# Minibinder mutants against a cyanobacterial FHA domain-containing protein

The target is an FHA domain-containing protein from Cyanobacteriota.

Target sequence: MITLTLLHPLQSIPVQNWTFGTESVVRVGRSTDNDVVLYSAVVSRHHVELRQDGDQWKVVNLGTNGTYIDGKRVDECDAKDGLIIRLASSGPKIQIRLEGEDNENSSVGTTSKRSSKMNANDKSKDTLVNQDT

Starting binder sequence: DRANMTPAEKDLDKEVKRLFDELADLMKDFYKKNNVPDEEDATIERLFFSLNHARAQLRLVGLRNTLRRIIRGMKKDPLAEFKKLLRYVRAQ

Predicted complex (target, then binder):
Amino acid sequence: MITLTLLHPLQSIPVQNWTFGTESVVRVGRSTDNDVVLYSAVVSRHHVELRQDGDQWKVVNLGTNGTYIDGKRVDECDAKDGLIIRLASSGPKIQIRLEGEDNENSSVGTTSKRSSKMNANDKSKDTLVNQDT
Amino acid sequence: DRANMTPAEKDLDKEVKRLFDELADLMKDFYKKNNVPDEEDATIERLFFSLNHARAQLRLVGLRNTLRRIIRGMKKDPLAEFKKLLRYVRAQ
Repeated sequence: MITLTLLHPLQSIPVQNWTFGTESVVRVGRSTDNDVVLYSAVVSRHHVELRQDGDQWKVVNLGTNGTYIDGKRVDECDAKDGLIIRLASSGPKIQIRLEGEDNENSSVGTTSKRSSKMNANDKSKDTLVNQDT
Repeated sequence: DRANMTPAEKDLDKEVKRLFDELADLMKDFYKKNNVPDEEDATIERLFFSLNHARAQLRLVGLRNTLRRIIRGMKKDPLAEFKKLLRYVRAQ
């Protein structure tokens, strides 16, 4: 089981997560045909994949702007529990959680839709949107 | 709830997705031409984050109109529009 968590760009708090129980490939990008869709100017339409090979998950970069771990570009690496990747050097941050197959952490599963408190940092965007008309 | 959109909402959401993609391309081109520092494109990523929240709440008409206005501004005077967007995001 793998869980991807979108982190707030400034506060690094969880704002949205996706949990995949049976998938062997998780696709992340700007295109709506991905499993995790990120709306961003710096993310490629097909940017990164998480591929399961046996018991090991791998992060595989496909994006032209790159995928970064600790500020360094990577083409491919093994995923560890808690790994944070960044799509492009200034783009979205995604935390990867690798939980056991019998993991019953319902707090993540309960929030698999739009889970988090995006509205904590989003009410200003409603003001911006309306004012710019 | 996005799973229960009406046909009219689905059509509007399709237009919103197209406008997001167009704006993303315009911003990407602007970043390349202007050597935008990482802090500034990260600030605009907060804008994209916020606009997607409006989409999630199905505020699709207002969002479409806002995306069209920003796109028009980026085409007409991209530097002025970019600075305006940075100011709005930073004021949040």

All structures and effects on binding described here are computed estimates, untested by experiment.

1. Swapping in Ala56→Gln is predicted to leave a much weaker binder. Ala56, on the binder's second helix, has no lasting contact with the target, yet the mutant cannot be placed reliably against it. Contacts do not explain the loss, though a longer polar side chain may be hard to accommodate here. The starting design remains the running best.

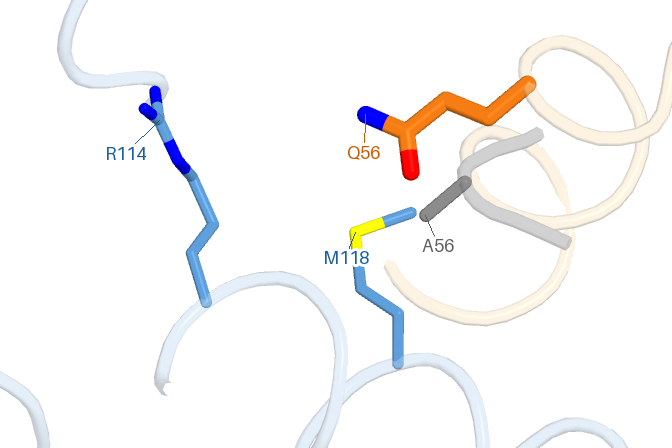
Ala56→Gln with target Arg114 and Met118, showing the old side chain in gray, the new one in orange and target residues in blue. These views use one predicted model apiece and draw its polar contacts as dashes; the text counts only contacts that most of the models share.

2. In the Phe20→Asp + Asp25→Pro mutant, predicted recognition of the target is far poorer. On the binder's first helix, Phe20 rests against target Tyr39, and Asp25 forms salt bridges with target Arg30 and Arg45. The mutant has no dependable bound structure. Either mutation could be responsible: aspartate puts a charge into a hydrophobic contact, while proline removes an acid and tends to disrupt helices.

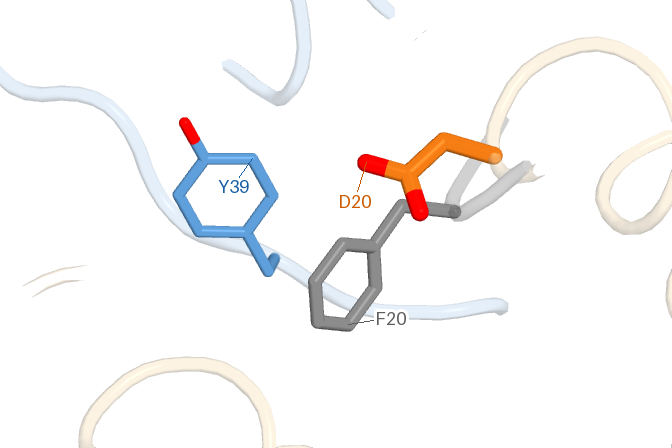
Phe20→Asp with target Tyr39, the mutant overlaid on the earlier design's pose.

3. The predicted change in binding for Glu45→Thr is a large decrease. Glu45, on the second helix, hydrogen bonds to target Ser40 and the backbone of target Ala41, and lies against target Val42. With threonine, no convincing complex emerges. Its short, uncharged side chain probably cannot replace the carboxylate that reaches into this target loop.

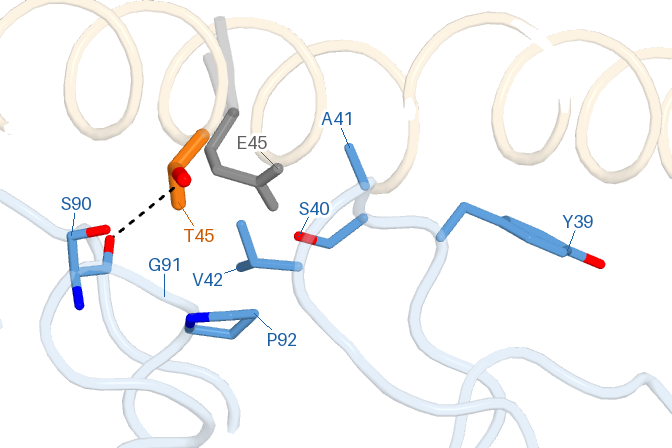
Glu45→Thr with target Tyr39 to Val42 and Ser90 to Pro92.

4. Introducing Ser50→His + His53→Asp is expected to leave an about equally good binder. On the second helix, position 50 has no stable target contact before or after, and aspartate gives up only a glancing contact between His53 and target Asp122. The binder shifts, but neither original side chain seems to contribute much. The mutations are not kept.

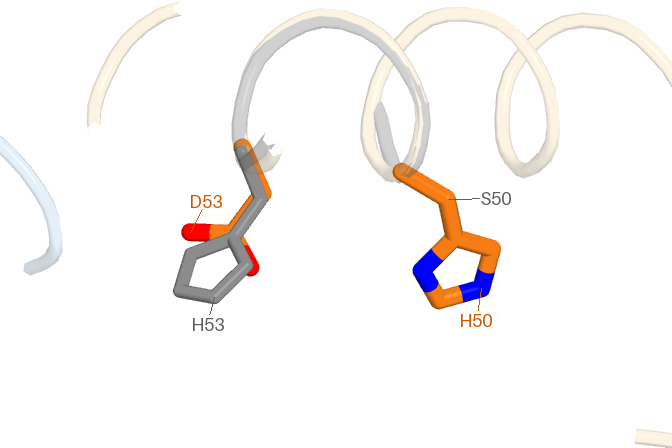
Ser50→His + His53→Asp, with the old binder overlaid on the new pose and no target residue near enough to draw.

5. With Phe49→Val + Arg59→Val, modeled recognition is much poorer. Phe49, on the second helix, covers a hydrophobic patch of target Leu6, Pro9 and Val15. Valine reaches only Pro9, and the binder moves. Binder position 59, in a loop, engages the target in neither form, so lost packing at 49 is the likelier cause, although no mutant separates the two.

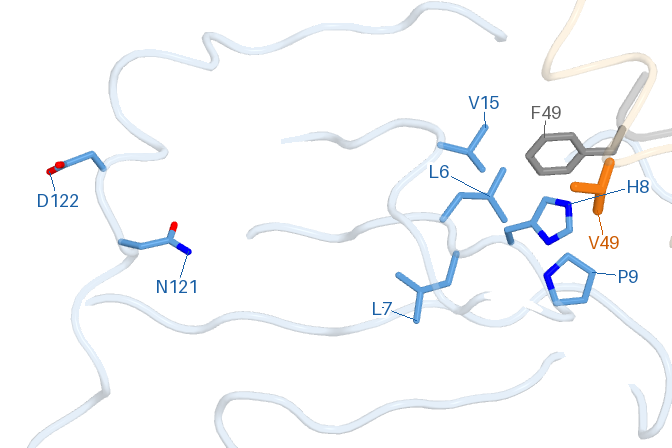
Phe49→Val with target residues including Leu6, His8, Pro9 and Val15.

6. For Ala42→Arg, the computed change in binding is negligible. Ala42, on the second helix, only grazes target Ser90. Arginine settles against that serine, and in the shifted complex binder Glu45 also meets target Gly91. The added contact brings no evident benefit, perhaps because ordering a long, flexible side chain has its own cost. Alanine stays.

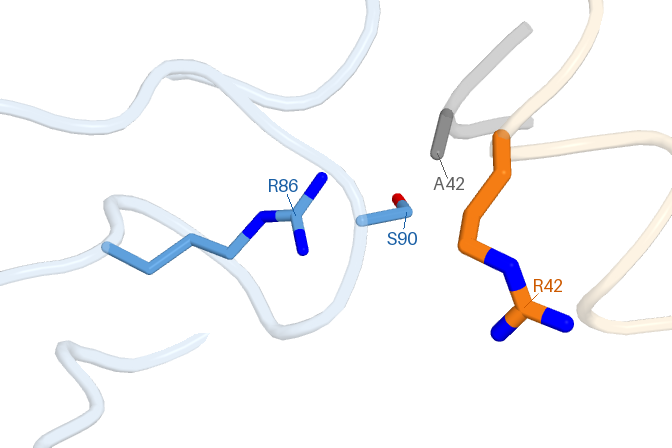
Ala42→Arg with target Arg86 and Ser90.

7. Swapping in Phe48→Thr is predicted to weaken the binder greatly. The Phe48 ring extends from the second helix across target Tyr39, Ser40 and Ala41, and the mutant finds no well-defined position on the target. Threonine probably offers too little surface to cover this loop, and its branched side chain is also less suited to a helix.

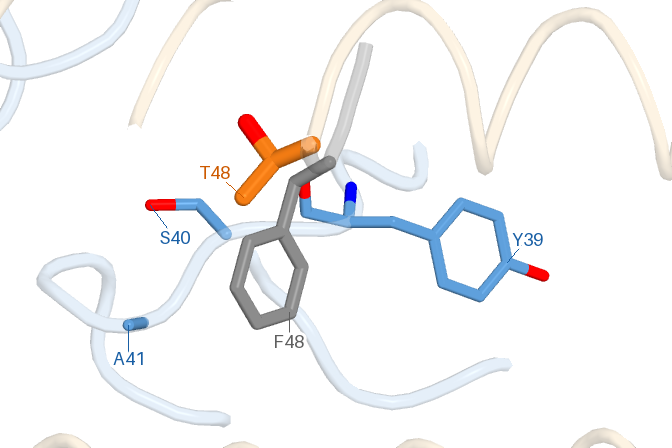
Phe48→Thr with target Tyr39, Ser40 and Ala41, the mutant overlaid on the earlier design's pose.

8. In the Tyr31→Phe mutant, predicted recognition is poorer. Both rings sit against target Ala41 and Val42 from the first helix, although the binder shifts when the hydroxyl is removed. That points to some role for the hydroxyl, but the contacts do not reveal what it is.

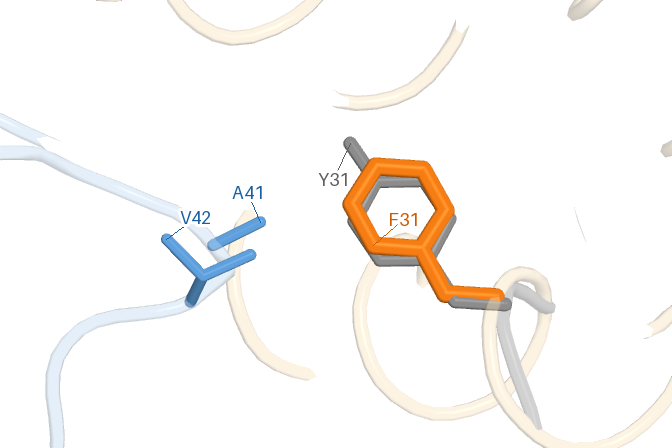
Tyr31→Phe with target Ala41 and Val42, the old binder overlaid on the new pose.

9. The modeled effect of Ala24→Gly + Asn52→Val is a large decrease in binding. Ala24, on the first helix, touches target Arg30, and Asn52, on the second, touches target Tyr39. The mutant's placement is too uncertain to read contacts from. Glycine may loosen the helix and valine may fit poorly where a polar amide sits, but their shares cannot be separated.

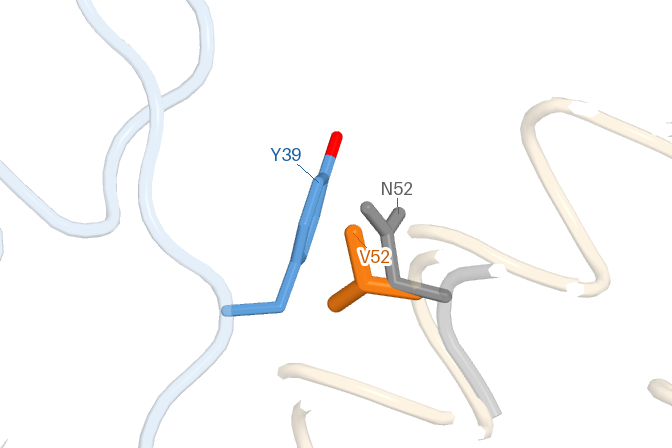
Asn52→Val with target Tyr39, the mutant overlaid on the earlier design's pose.

10. Introducing Phe20→Met is predicted to make a much stronger binder. Methionine keeps the contact with target Tyr39 while the binder repositions. Binder Asp21 gains a backbone hydrogen bond with target Arg30 and a contact with Tyr39, and binder Asn52 now hydrogen bonds to that tyrosine's backbone. A flexible hydrophobic side chain plausibly lets both helices seat better than a rigid ring does. This mutant becomes the running best.

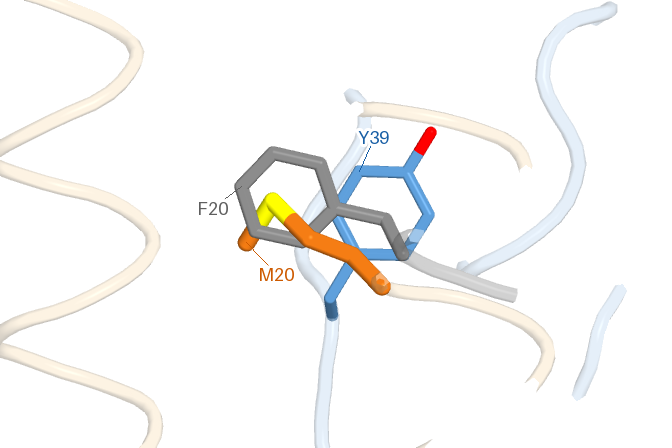
Phe20→Met with target Tyr39.

11. With Lys17→Ala + Ala56→Leu, computed recognition is essentially unchanged. Position 17, on the first helix, meets target Tyr39 with either side chain, and Leu56 firms up a marginal contact with target Gln16. Binder Phe49 gains target Leu7, and binder Asn52 hydrogen bonds to Gln16. However, binder Asp21 loses its newly gained contacts and binder Arg46 leaves target Leu10. Gains and losses may cancel, and the pair is not kept.

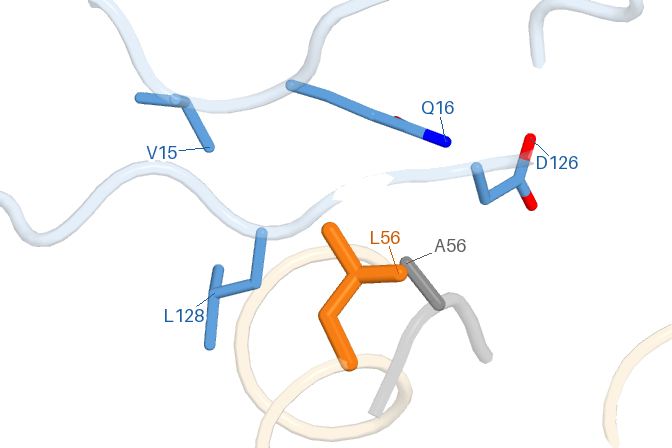
Ala56→Leu with target Val15, Gln16, Asp126 and Leu128.

12. The predicted change in binding for Lys28→Glu + His53→Gln is an increase. Lys28, on the first helix, holds a positive charge close to target Arg30, and glutamate turns that repulsion into a salt bridge. Gln53 rests against target Val15, which histidine only brushes. Both changes look helpful, and neither is tested alone. The pair joins Met20 in the running best.

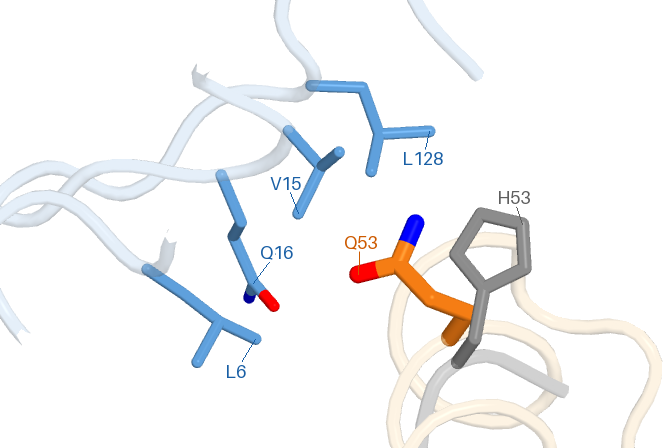
His53→Gln with target Leu6, Val15, Gln16 and Leu128.

13. Swapping in Asp41→Lys is expected to leave binding about as strong as before. Asp41, on the second helix, hydrogen bonds to target Ser90, whereas lysine only skims target Val42 and Ser90. Binder Asp21 also loses its backbone hydrogen bond with target Arg30. Tolerance of a charge reversal suggests that position 41 is peripheral. The mutation is not carried forward.

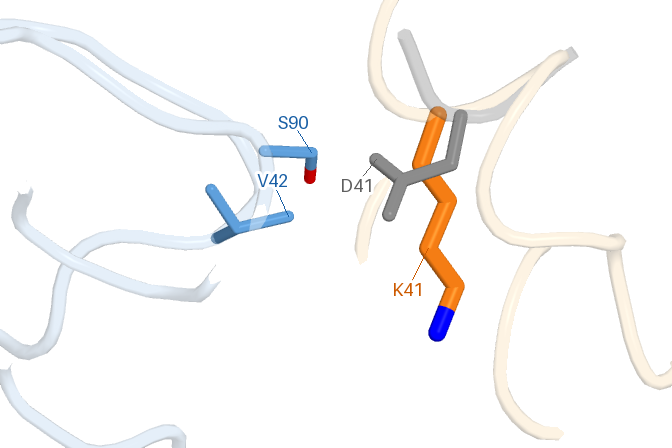
Asp41→Lys with target Val42 and Ser90.

14. In the Arg2→Lys + Asn52→Gln mutant, modeled recognition is poorer. Arg2, in the binder's N-terminal loop, has a salt bridge with target Asp126 that lysine does not keep. Gln52 hydrogen bonds to target Gln16 in place of the target Tyr39 backbone, and binder Asp21 loses its hold on target Arg30 and Tyr39. The longer amide may disturb the fit around Tyr39, though the loop mutation could contribute too.

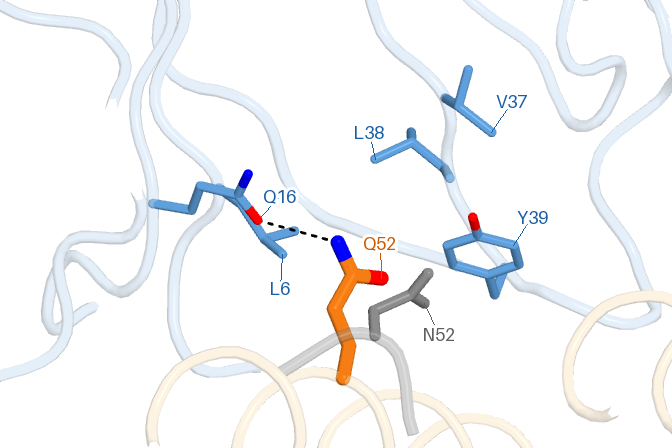
Asn52→Gln with target Leu6, Gln16, Val37, Leu38 and Tyr39.

15. For Arg2→Phe + Asp25→Asn, the computed change in binding is a large decrease. Phe2 trades the salt bridge with target Asp126 for contact with target Leu128. Asn25 hydrogen bonds to target Arg30 but cannot form aspartate's salt bridges with it and target Arg45. Binder Asp21 loses its Arg45 salt bridge and its backbone hydrogen bond with Arg30, and binder Asn52 releases the target Tyr39 backbone. Neutralizing position 25 is a likely cause, but is not isolated.

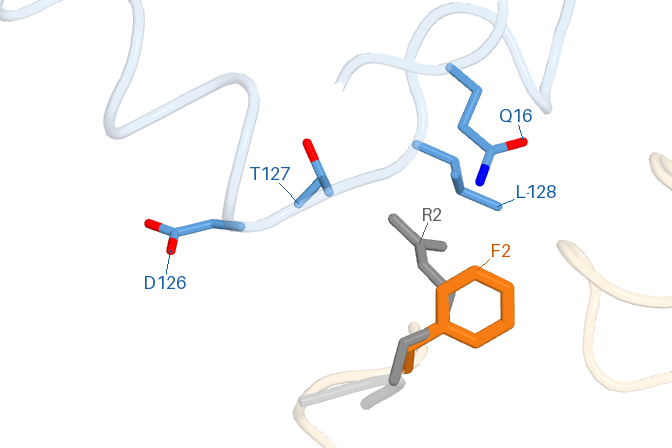
Arg2→Phe with target Gln16, Asp126, Thr127 and Leu128.

16. Introducing Asp25→Glu + Glu45→Arg is predicted to leave a far weaker binder. In the running best, Asp25 pairs with target Arg30 and Arg45, while Glu45 hydrogen bonds to target Ser40 and Ala41 and fits against target Val42, Ser90 and Gly91. The mutant yields no trustworthy complex. Position 25 keeps its charge, so suspicion falls on binder Arg45, a bulky hydrogen bond donor replacing an acceptor.

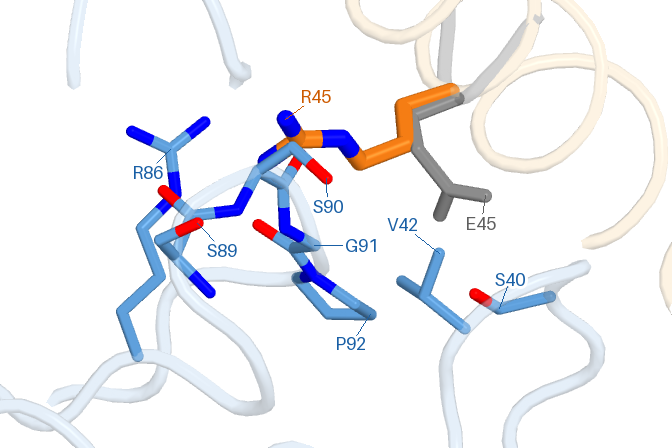
Glu45→Arg with target residues including Ser40, Val42, Arg86 and Ser90, the mutant overlaid on the earlier design's pose.

17. With Asp25→Glu alone, predicted recognition is intact. Glutamate keeps the salt bridge with target Arg30 but not the one with target Arg45, and binder Asp21 loses its backbone hydrogen bond with Arg30. Charge seems to matter more than length here, which points to Glu45→Arg as the main problem in the previous mutant. The running best keeps Asp25.

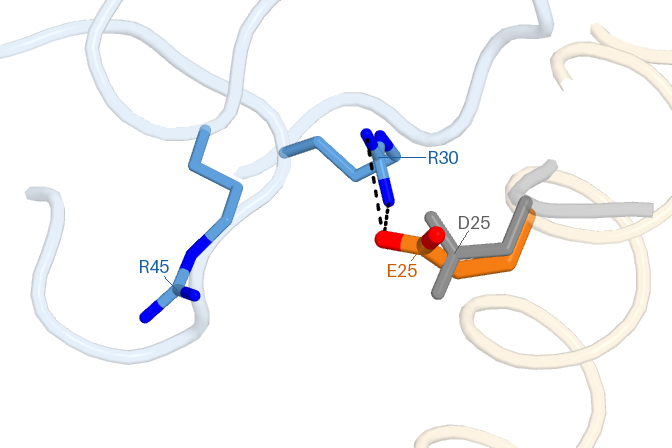
Asp25→Glu with target Arg30 and Arg45.

18. The modeled effect of Asp1→Ser + Glu45→Asp is a decrease in binding. The binder's first residue has no persistent target contact either way. Asp45 keeps the hydrogen bond to target Ser40 and the contact with target Gly91, but misses the target's Ala41 backbone, Val42 and Ser90. The binder shifts, and its Gln53 leaves target Val15. The shorter acid probably lacks the necessary reach, although it is not tested alone.

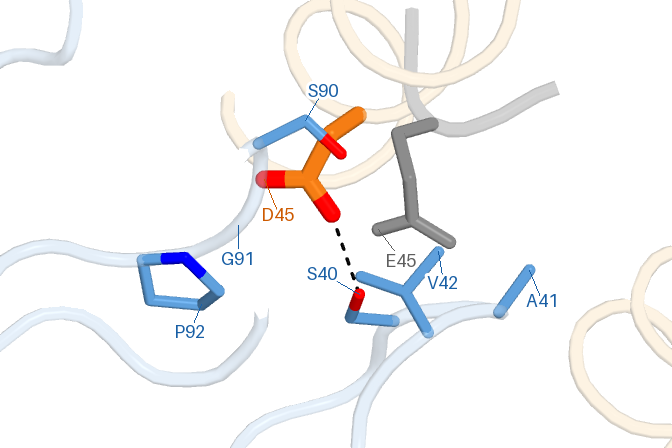
Glu45→Asp with target Ser40 to Val42 and Ser90 to Pro92.

19. Swapping in Arg55→Leu is predicted to make a stronger binder. Arg55, on the second helix, touches target Tyr39 in the starting design but has no sustained target contact in the running best. Leucine lies against that tyrosine, probably extending the hydrophobic cover provided by binder Met20 and Phe48. The mutation is kept.

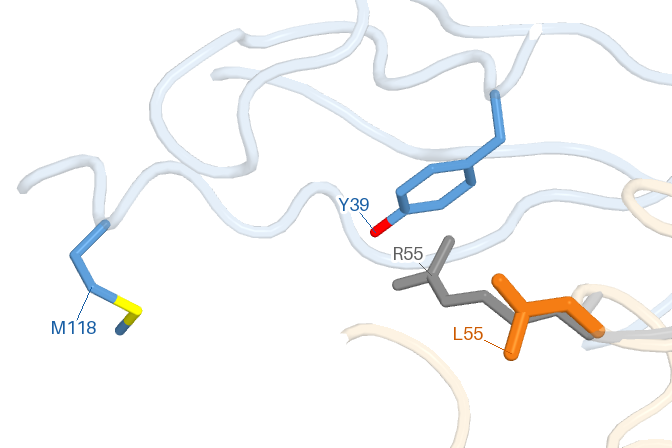
Arg55→Leu with target Tyr39 and Met118.

The best design overall is mutant 19, which carries Phe20→Met + Lys28→Glu + His53→Gln + Arg55→Leu. It is predicted to bind far better than the starting design, and its interface is modeled with confidence.

Final binder sequence: DRANMTPAEKDLDKEVKRLMDELADLMEDFYKKNNVPDEEDATIERLFFSLNQALAQLRLVGLRNTLRRIIRGMKKDPLAEFKKLLRYVRAQ

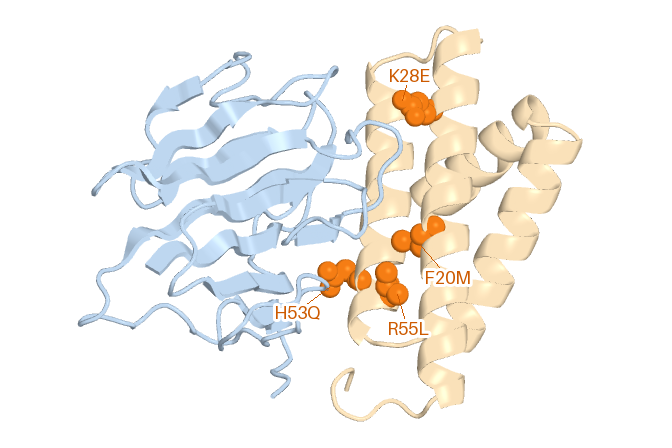
The whole final complex, with the target in pale blue, the binder in pale orange and side chains that differ from the start as orange spheres.

The predictions favor a binder whose two interface helices surround the target loop from Tyr39 to Val42. Around target Tyr39, they prefer flexible methionine at binder position 20, a broad aromatic ring at 48 and leucine at 55, with asparagine at 52 to hydrogen bond to the backbone. Further along the loop, they favor glutamate at binder position 45, which has both the charge and the reach for target Ser40 and the Ala41 backbone, and tyrosine over phenylalanine at binder position 31.

Facing target Arg30 and Arg45, the favored surface is acidic, with binder Asp21, either acid at 25 and glutamate at 28. The hydrophobic patch of target Leu6, Pro9 and Val15 suits binder Phe49, with Gln53 alongside, although the support for positions 28, 49, 52 and 53 comes from paired mutations. Binder positions 17, 41, 42 and 50 tolerate the changes tried without any predicted gain.

The predictions argue against shrinking binder Phe48 or Phe49, shortening or reversing the acid at 45, removing the charge at 25 and placing glutamine at 56. Mutants that put proline or glycine into the first helix also fare poorly, though each carries a second mutation. Chemical similarity is no guarantee either, since even removing the hydroxyl of binder Tyr31 lowers predicted binding.